Designing an antibody against an ArsR family regulator

A glutamate on a loop just beyond a short helix offered a conspicuous negative charge at one edge of our site. The target was a bacterial ArsR family transcriptional regulator, and the binder was an antibody Fv, with its heavy chain (HC) and light chain (LC) variable domains each numbered sequentially. Every structure and binding outcome here was computed rather than measured.

The target sequence was: MIEKVIQALSEPKRREILQLVYEKELTSSSIASNFEISAPAISQHLKVLEGAGLVIVRKEGTKRYYGFKKEGFAELKQFIDHF

The starting antibody was: VH: QVQLQQSGADLVRPGASVKLSCTASGFTIARSFIHWVKQRPEQGLEWIGRIKPRDGDTKYAPKFQDKATLTADTSSNTAYLQLSSLTSEDTAVYYCGRLSPYMSWGQGTTLTVSS VL: DIVMTQSQKLMSTSVGDRVSITCKASQIEDDVIAWYQQKPGQSPKPLIYLADLRTTGVPDRFTGSGSGTDFTLTINNVQSDDLADYFCLQRSQLPYTFGAGTKLELK

Modelled complex:
Amino acid sequence: MIEKVIQALSEPKRREILQLVYEKELTSSSIASNFEISAPAISQHLKVLEGAGLVIVRKEGTKRYYGFKKEGFAELKQFIDHF
Amino acid sequence: QVQLQQSGADLVRPGASVKLSCTASGFTIARSFIHWVKQRPEQGLEWIGRIKPRDGDTKYAPKFQDKATLTADTSSNTAYLQLSSLTSEDTAVYYCGRLSPYMSWGQGTTLTVSS
Amino acid sequence: DIVMTQSQKLMSTSVGDRVSITCKASQIEDDVIAWYQQKPGQSPKPLIYLADLRTTGVPDRFTGSGSGTDFTLTINNVQSDDLADYFCLQRSQLPYTFGAGTKLELK
């Protein structure tokens, strides 16, 4: 439901993360370094984004790459388009 | 429009201290990190440190730990770089920068330390 | 500290050519590498971040590439306006460090 999406987007840092992974798939360490925030904080943000269906995770060896999941925005777009 | 406006060129004597300013427009520094960089023609670019203006949290490169002090005033939307015990080695152009999502720089401040 | 090495201090080229400027990190575990262009009397202009993403307004003839410790800025179809100094920057680990720069000039 769109409530998880709205909650995930309410935090400015998560919106910044989405804009970044829209451009390129990134590991949590690259995201953490880019925004200069702790690994636990980034892990928590990514968990919320993944739970809302807004990012997709691709595993390559021992690394997890986070990418933008356009399909996760479908319900929100439909809601906005009704107005 | 996001801009960082730095203070004008300054000429100071060895042994003095100086405080350089970097004023933001188009965004509030309270939610940002402000970085400082030193550039000398022969030695290139050196990262001095950064400040998180909301709570004053700072990180410094080791070689600047005893030379530089970063502060910020969120009410005036301005970050500051203070340099102490000036020597000719401190003659340089100093840039402030904002990260979002890449580093954007101010126009730079030329500092000349001369006897 | 991570040492960023730009082995070419000066590169000569001609308009229309393709130029590759290299930057090697002594150690690095991610791709948080940026490229900057600087002309005399100007502040550095960001070109590339996260190794291969162009910043706003940068023409697509500028490309970044590389992973591990080896990174490259490629300029296709060099124009006279591209004559400048080029620096890499790592922000993977404190303290952040720059390459010494590569000057691009016309033959």
């Amino acid at each position: 439901m769109i409530e998880k999406v709205i909650q995930a987007l309410s935090e400015p840092k998560r919106r910044e993360i989405l804009q970044l992974v829209y451009e390129k798939e990134l590991t949590s360490s690259s995201i953490a370094s880019n925004f200069e925030i702790s690994a636990p904080a980034i892990s928590q943000h990514l968990k919320v984004l993944e739970g809302a269906g807004l990012v997709i995770v691709r595993k390559e060896g021992t690394k997890r790459y986070y990418g933008f999941k356009k399909e996760g925005f479908a319900e929100l777009k439909q809601f906005i388009d009704h107005f | 429009q996001v801009q960082l406006q730095q203070s004008g060129a300054d000429l100071v004597r060895p042994g003095a201290s100086v405080k350089l300013s970097c004023t933001a427009s188009g965004f509030t520094i309270a939610r940002s990190f402000i970085h400082w960089v030193k550039q000398r023609p022969e030695q290139g670019l050196e990262w001095i440190g950064r400040i998180k203006p909301r709570d004053g949290d700072t990180k410094y490169a080791p070689k600047f730990q005893d030379k530089a002090t970063l502060t910020a005033d969120t009410s005036s939307n301005t970050a500051y770089l203070q340099l102490s015990s000036l020597t000719s080695e401190d003659t340089a152009v100093y840039y402030c920068g904002r990260l979002s999502p890449y580093m954007s720089w101010g126009q730079g401040t030329t500092l000349t330390v001369s006897s | 500290d991570i040492v960023m090495t730009q082995s070419q201090k000066l590169m000569s080229t001609s308009v229309g050519d393709r130029v590759s400027i290299t930057c090697k990190a002594s150690q690095i575990e991610d791709d948080v590498i940026a490229w900057y262009q600087q002309k005399p009397g100007q502040s550095p202009k960001p070109l590339i971040y996260l190794a291969d993403l162009r910043t706003t307004g940068v023409p697509d003839r500028f490309t970044g590439s590389g992973s591990g410790t080896d990174f490259t800025l490629t300029i296709n179809n060099v124009q006279s306006d591209d004559l400048a100094d080029y620096f890499c920057l790592q922000r993977s680990q404190l303290p952040y460090t720059f390459g010494a720069g590569t000057k691009l000039e016309l033959k």

That glutamate, target Glu36, initially formed a salt bridge with both HC Arg50 and LC Arg91, and hydrogen-bonded to HC His35 and LC Tyr96. LC CDR1 lay along the target helix at Ser30 and Ser33, while LC CDR2 met target Leu20, Glu23, Lys24 and Asn34. Each variant was compared with its parent, the best design up to that point.

For the LC Val32Phe + LC Arg91Ala variant, the interface was predicted to bind worse. Val32 had rested against target Ser30 and Ser33, and Arg91 had engaged the Asn34 backbone as well as Glu36. The variant could not be placed reliably. Crowding by the ring or loss of the charge might have been responsible, and the starting design stayed.

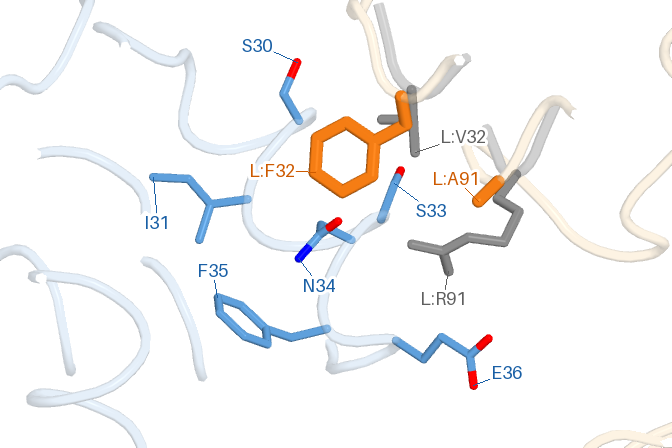
LC Val32Phe + LC Arg91Ala overlaid on the parent's pose near target Ser30, Ser33, Asn34 and Glu36, with old side chains gray, new ones orange and target residues blue. Only one of the repeated predictions is pictured each time, with dashes for its possible hydrogen bonds; the text follows the consensus of the predictions, so the two can differ.

Next came LC Val32Thr + LC Leu53Val, which appeared in the model to impair binding. Threonine put a hydroxyl where valine had a methyl, and position 53, which had leaned on target Glu23, became shorter. With no dependable pose, neither mutation could be singled out, and both were dropped.

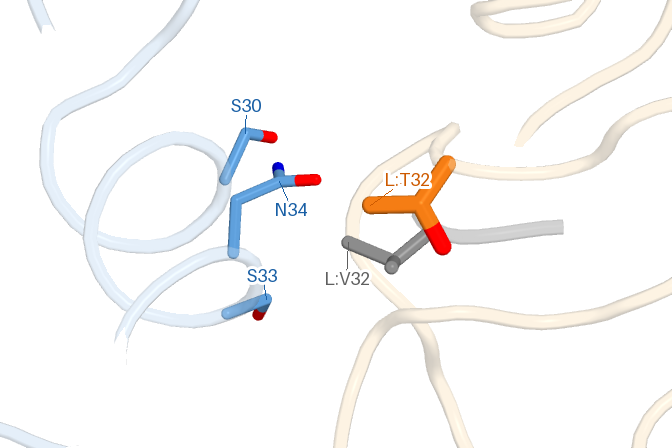
LC Val32Thr beside target Ser30, Ser33 and Asn34.

It seemed that LC Val32Ala alone left predicted affinity lower. Again the binding geometry was uncertain. This parent may have relied on valine's fit against target Ser30 and Ser33, so valine stayed.

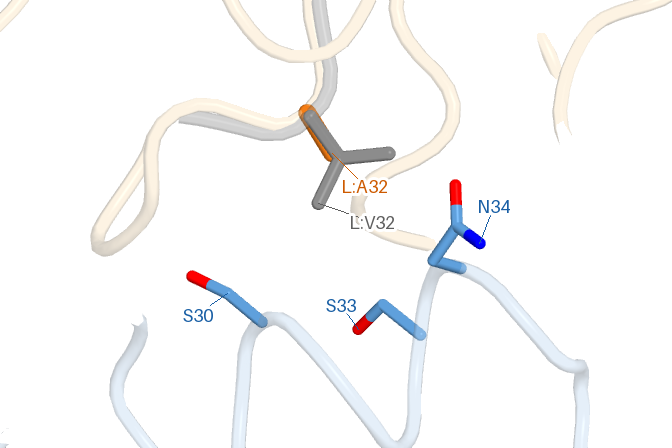
LC Val32Ala overlaid on the parent's pose near target Ser30, Ser33 and Asn34.

When LC Asp52Lys + LC Ser92Asn was assessed, it was predicted to bind less strongly than the parent. Asp52 had formed a salt bridge with target Lys24, whereas Ser92 only grazed Ser33. Repulsion between the lysines was a plausible cause, though no trustworthy pose emerged to show it. The pair was set aside.

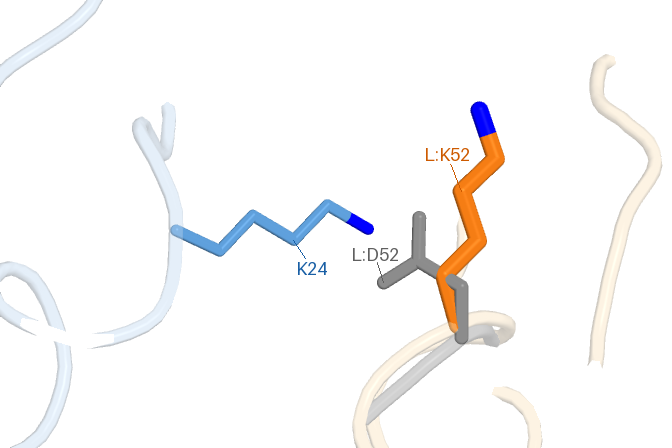
LC Asp52Lys overlaid on the parent's pose beside target Lys24.

The HC Pro101Leu + LC Asp52Ser variant showed poorer predicted binding. It removed the charge facing target Lys24 and replaced a rigid HC CDR3 proline that brushed Asn34. Its placement was unresolved, and the parent remained.

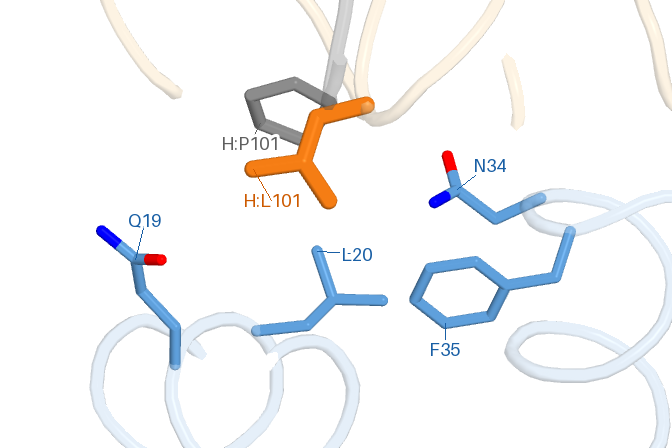
HC Pro101Leu near target Gln19, Leu20, Asn34 and Phe35.

HC Phe33Pro + HC Tyr102Pro, compared with the parent, produced tighter predicted binding. Phe33 had only skimmed target Phe35 and Glu36, but Pro33 settled against Glu36. Position 102 made no lasting contact either way. HC His35 now also pressed against Glu36 and HC Ser100 hydrogen-bonded to it, while LC Arg91 lost its bonds to Asn34 and Glu36, and LC Tyr96 its hydrogen bond. The prolines may have reshaped the heavy-chain loops around the glutamate. Both were carried forward.

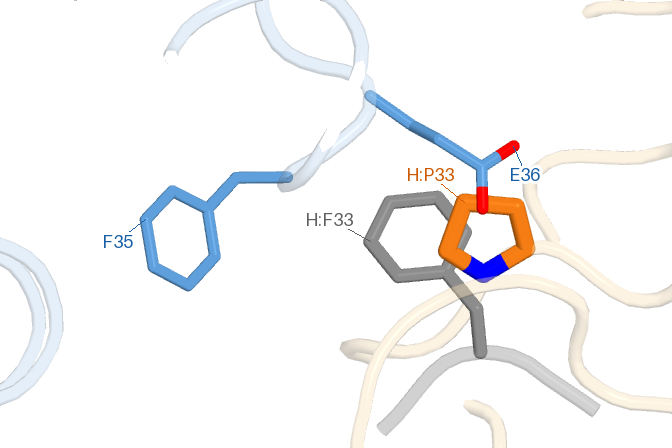
HC Phe33Pro beside target Phe35 and Glu36.

For LC Asp52Ser on its own, the interface was predicted to bind about the same. The salt bridge to target Lys24 became a hydrogen bond, suggesting that a neutral polar partner was enough here. The parent was retained.

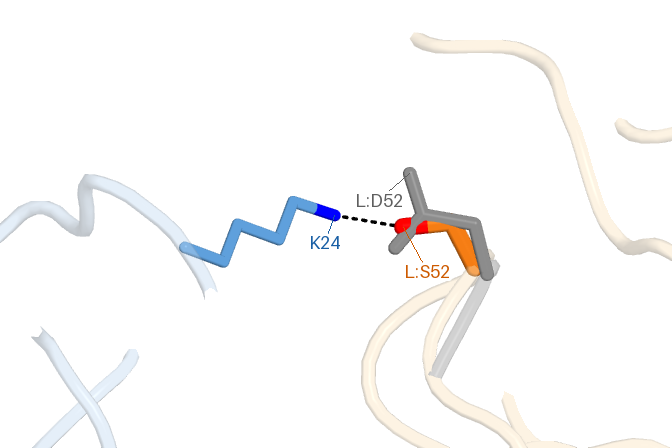
LC Asp52Ser beside target Lys24.

We then modeled LC Asp31Gln + LC Val32Ala + LC Ser92Leu, which appeared to enhance binding. Asp31, initially bonded to target Lys24 and Ser30, had no stable contact in this parent. The longer glutamine hydrogen-bonded to target Ser30 and the backbone of Glu25 and Thr27, and nestled against Leu26, Ser30 and Tyr65. Its amide can both donate and accept hydrogen bonds, which suits exposed backbone. Leu92 reached target Ser29, where serine had made no steady contact, and LC Arg91 gained a backbone hydrogen bond with Ser33.

Ala32 only brushed target Ser30 and Ser33. Unfavorable alone in the starting design, it was accommodated in this company, perhaps because other contacts now held the loop. The three went forward together, with their individual contributions unresolved.

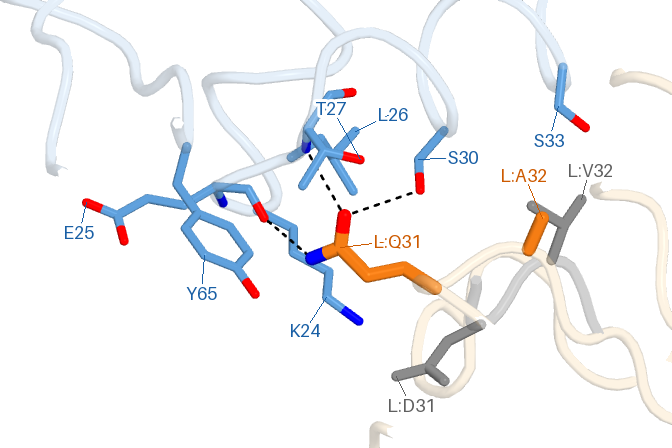
LC Asp31Gln + LC Val32Ala near target Glu25, Leu26, Thr27, Ser30, Ser33 and Tyr65.

HC Arg54Lys + LC Asp52Ser seemed to leave predicted affinity higher. Ser52 again traded the salt bridge to target Lys24 for a hydrogen bond, and LC Leu50 gained contact with Ser30. Neither residue at HC 54 held on to the target. Since the serine had been neutral in an earlier parent, the gain could have come from the lysine, the combination or the new background. This became the parent.

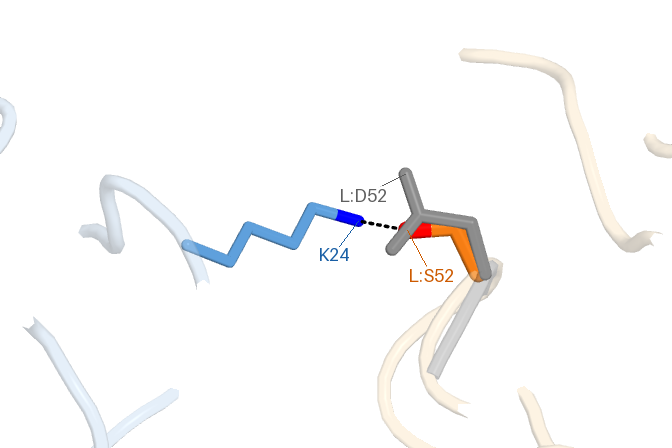
LC Asp52Ser next to target Lys24.

On assessment, LC Ala51Pro + LC Leu53Ala was predicted to bind far less strongly than the parent. Ala51 had lightly touched target Lys24, and Leu53 had lain against Glu23 and Lys24. No credible pose was found. Proline may have distorted LC CDR2, or alanine may have removed needed hydrophobic surface. Neither was kept.

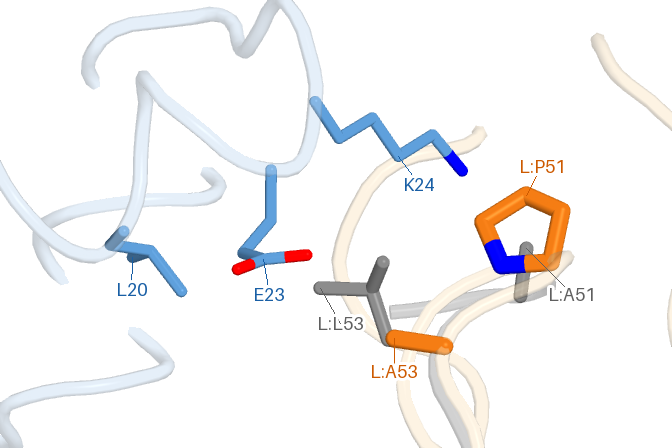
LC Ala51Pro + LC Leu53Ala overlaid on the parent's pose near target Leu20, Glu23 and Lys24.

The LC Glu29Val variant showed better predicted binding. Neither side chain contacted the target consistently, so direct contacts did not explain the result. Nearby LC Gln31 regained its contact with target Tyr65, hinting at an indirect effect on LC CDR1. Valine was adopted.

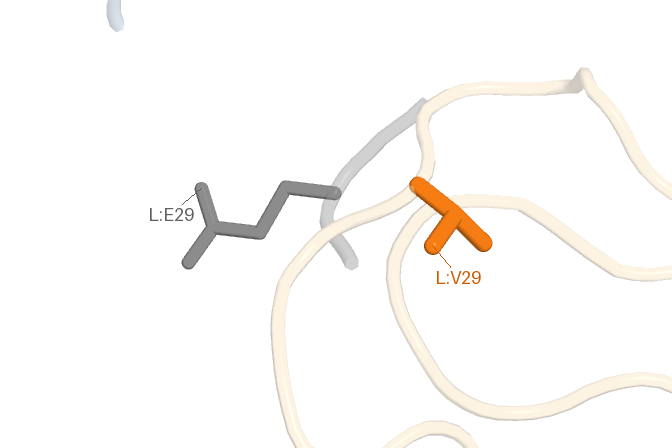
LC Glu29Val with the old binder overlaid on the new pose, and no target residue close enough to be drawn.

Against that parent, HC Lys52His + LC Arg91Asn produced roughly equivalent predicted binding. Lys52 had hydrogen-bonded to the target Glu36 backbone, and Arg91 had bonded to Ser33 and re-formed its salt bridge with Glu36. Histidine merely grazed Glu36, and asparagine Ser33. HC Ser100 also lost its bond to the Asn34 backbone. Closer packing of HC His35 and Ser100 against Glu36, and of HC Pro101 against Asn34, may have compensated. The parent stayed.

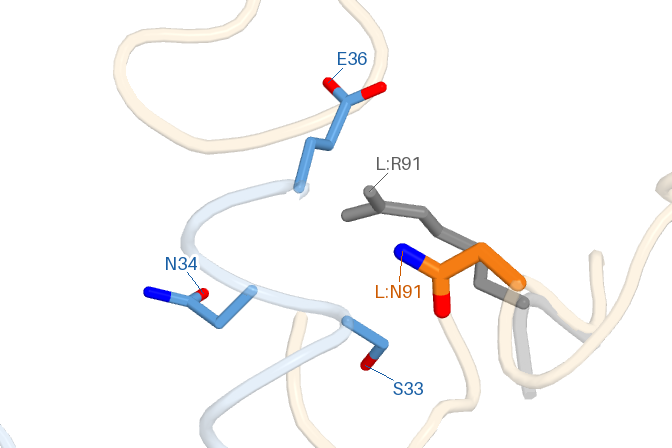
LC Arg91Asn near target Ser33, Asn34 and Glu36.

For LC Tyr49Trp + LC Leu50Val, the interface was predicted to bind much worse. The framework tryptophan made fuller contact with target Leu20 and Asn34 than tyrosine had. However, Leu50 had spanned target Leu20, Leu26, Ser30 and Asn34, with a backbone hydrogen bond to Lys24, and valine kept only Asn34. LC Gln31 also lost packing against Ser30, and LC Leu53 against Lys24. Valine was probably too short for this partly hydrophobic patch, although the ring could also have displaced the loop. Both were discarded.

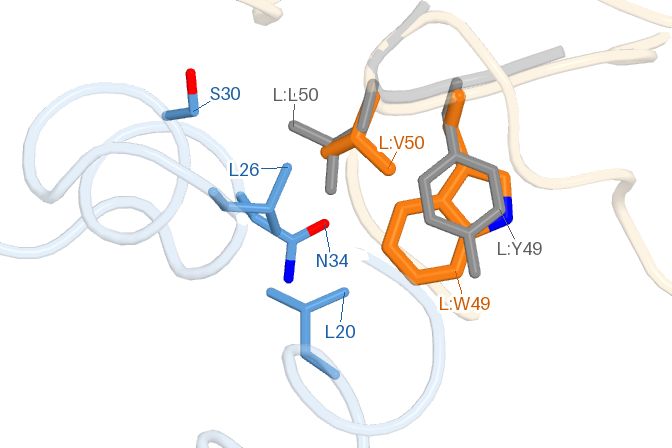
LC Tyr49Trp + LC Leu50Val near target Leu20, Leu26, Ser30 and Asn34.

Also modeled was HC Lys54Arg + LC Gln31Asp + LC Leu92Ala, which appeared to impair binding severely. Asp31 formed a salt bridge with target Lys24 and stayed in touch with Leu26 and Ser30, but lacked glutamine's bonds to the Glu25 and Thr27 backbone and its contact with Tyr65. Ala92 fell short of target Ser29, and HC 54 still made no stable contact. LC Asp30 gained a hydrogen bond to Ser29 while losing packing against Thr27. The new charge pair apparently could not offset the combined losses, and the parent stood.

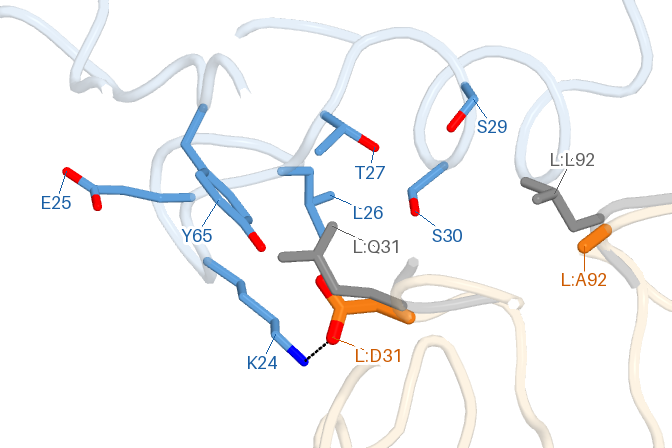
LC Gln31Asp + LC Leu92Ala near target Lys24, Glu25, Thr27, Ser29, Ser30 and Tyr65.

LC Ile28Val + LC Leu53Gly seemed to leave predicted affinity far lower. Position 28 skirted target Lys63 with either side chain, but glycine gave up leucine's contacts with Glu23 and Lys24. LC Gln31 lost packing against Ser30 and Tyr65, and LC Leu50 against Leu26. Leucine likely braced this region by lying along the carbon stems of those charged residues. The variant was dropped.

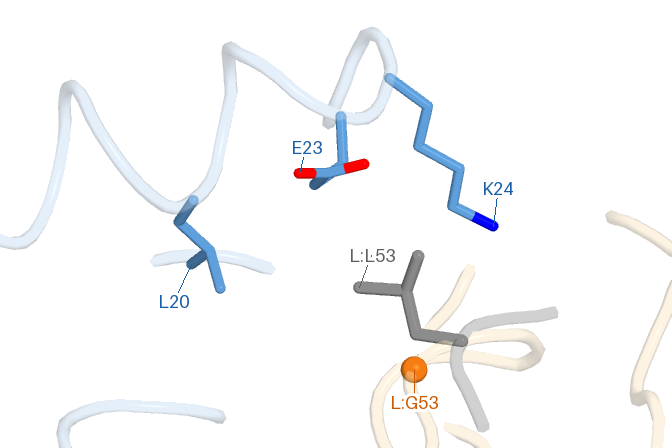
LC Leu53Gly near target Leu20, Glu23 and Lys24.

When LC Ile28Lys + LC Asp30Tyr was assessed, it was expected to bind much less strongly than the parent. Asp30 had hydrogen-bonded to target Thr27 and formed a salt bridge with Lys63. The mutations removed that acid and put a positive charge near Lys63. Unfavorable electrostatics was a reasonable guess, but the pose was too uncertain to tell. The parent was unchanged.

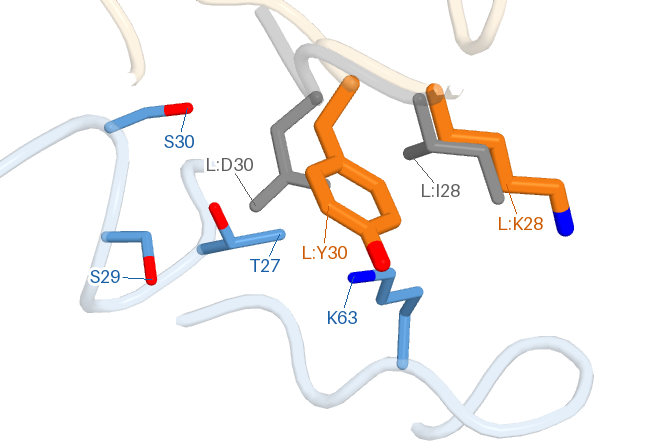
LC Ile28Lys + LC Asp30Tyr overlaid on the parent's pose near target Thr27, Ser29, Ser30 and Lys63.

The HC Ser100Tyr + LC Tyr49Ser variant showed far poorer predicted binding. Ser100 had hydrogen-bonded to target Glu36 and the Asn34 backbone. Tyrosine spread from Ser33 to Glu36 without those bonds, while Ser49 lost a light contact with target Leu20. HC Lys52 also lost its bond to the Glu36 backbone, and LC Leu50 its bond to Lys24. The bulky ring may have pushed the partners out of register. Neither mutation was kept.

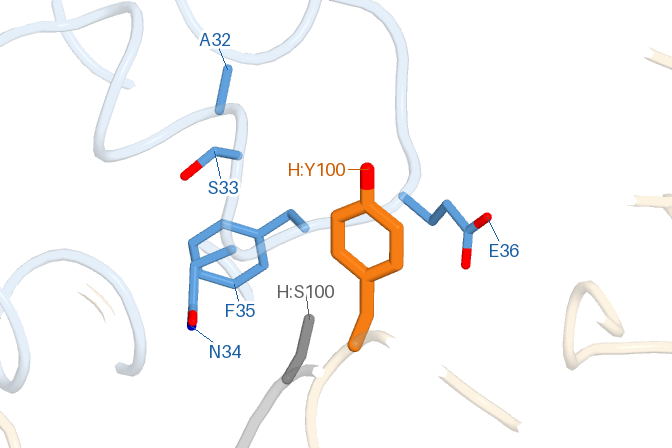
HC Ser100Tyr near target Ser33, Asn34, Phe35 and Glu36.

The best design was therefore the one completed by LC Glu29Val. It carried HC Phe33Pro + Arg54Lys + Tyr102Pro and LC Glu29Val + Asp31Gln + Val32Ala + Asp52Ser + Ser92Leu. It had a confidently modeled interface and was predicted to bind far better than the start.

Its sequence was: VH: QVQLQQSGADLVRPGASVKLSCTASGFTIARSPIHWVKQRPEQGLEWIGRIKPKDGDTKYAPKFQDKATLTADTSSNTAYLQLSSLTSEDTAVYYCGRLSPPMSWGQGTTLTVSS VL: DIVMTQSQKLMSTSVGDRVSITCKASQIVDQAIAWYQQKPGQSPKPLIYLASLRTTGVPDRFTGSGSGTDFTLTINNVQSDDLADYFCLQRLQLPYTFGAGTKLELK

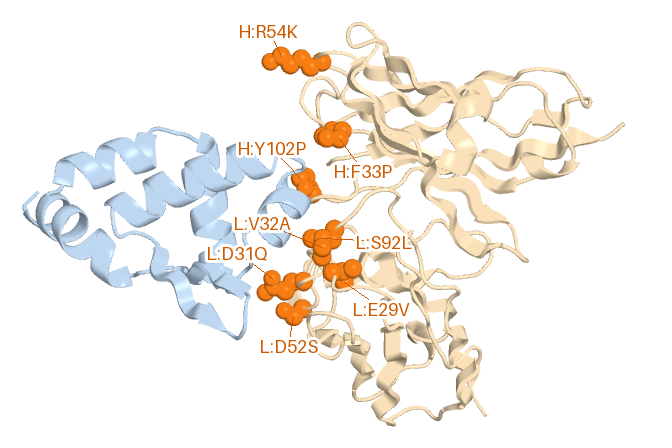
The whole final complex, with the target pale blue, the binder pale orange and side chains that differ from the start as orange spheres.

So what did this target want? Around target Glu36, the predictions favored compact packing from HC Pro33 and hydrogen bonds from HC His35 and Ser100, while the basic HC Lys52 and LC Arg91 proved replaceable together. Along target Glu25 to Ser30, they favored designs with a long neutral amide at LC 31, an acid at LC 30 facing Thr27 and Lys63, and leucine at LC 92 reaching Ser29, supported by valine at LC 29. Leucines at LC 50 and 53 covered the patch around target Leu20, Glu23, Lys24 and Leu26, and a serine at LC 52 sufficed for Lys24.

The predictions argued against shortening those leucines, placing lysines opposite target Lys24 or Lys63, and putting aromatic bulk at HC 100 or LC 30. Those warnings came from combined mutations, so they remained inferences, and LC Val32Ala showed how much a mutation's fate could depend on the rest of the design.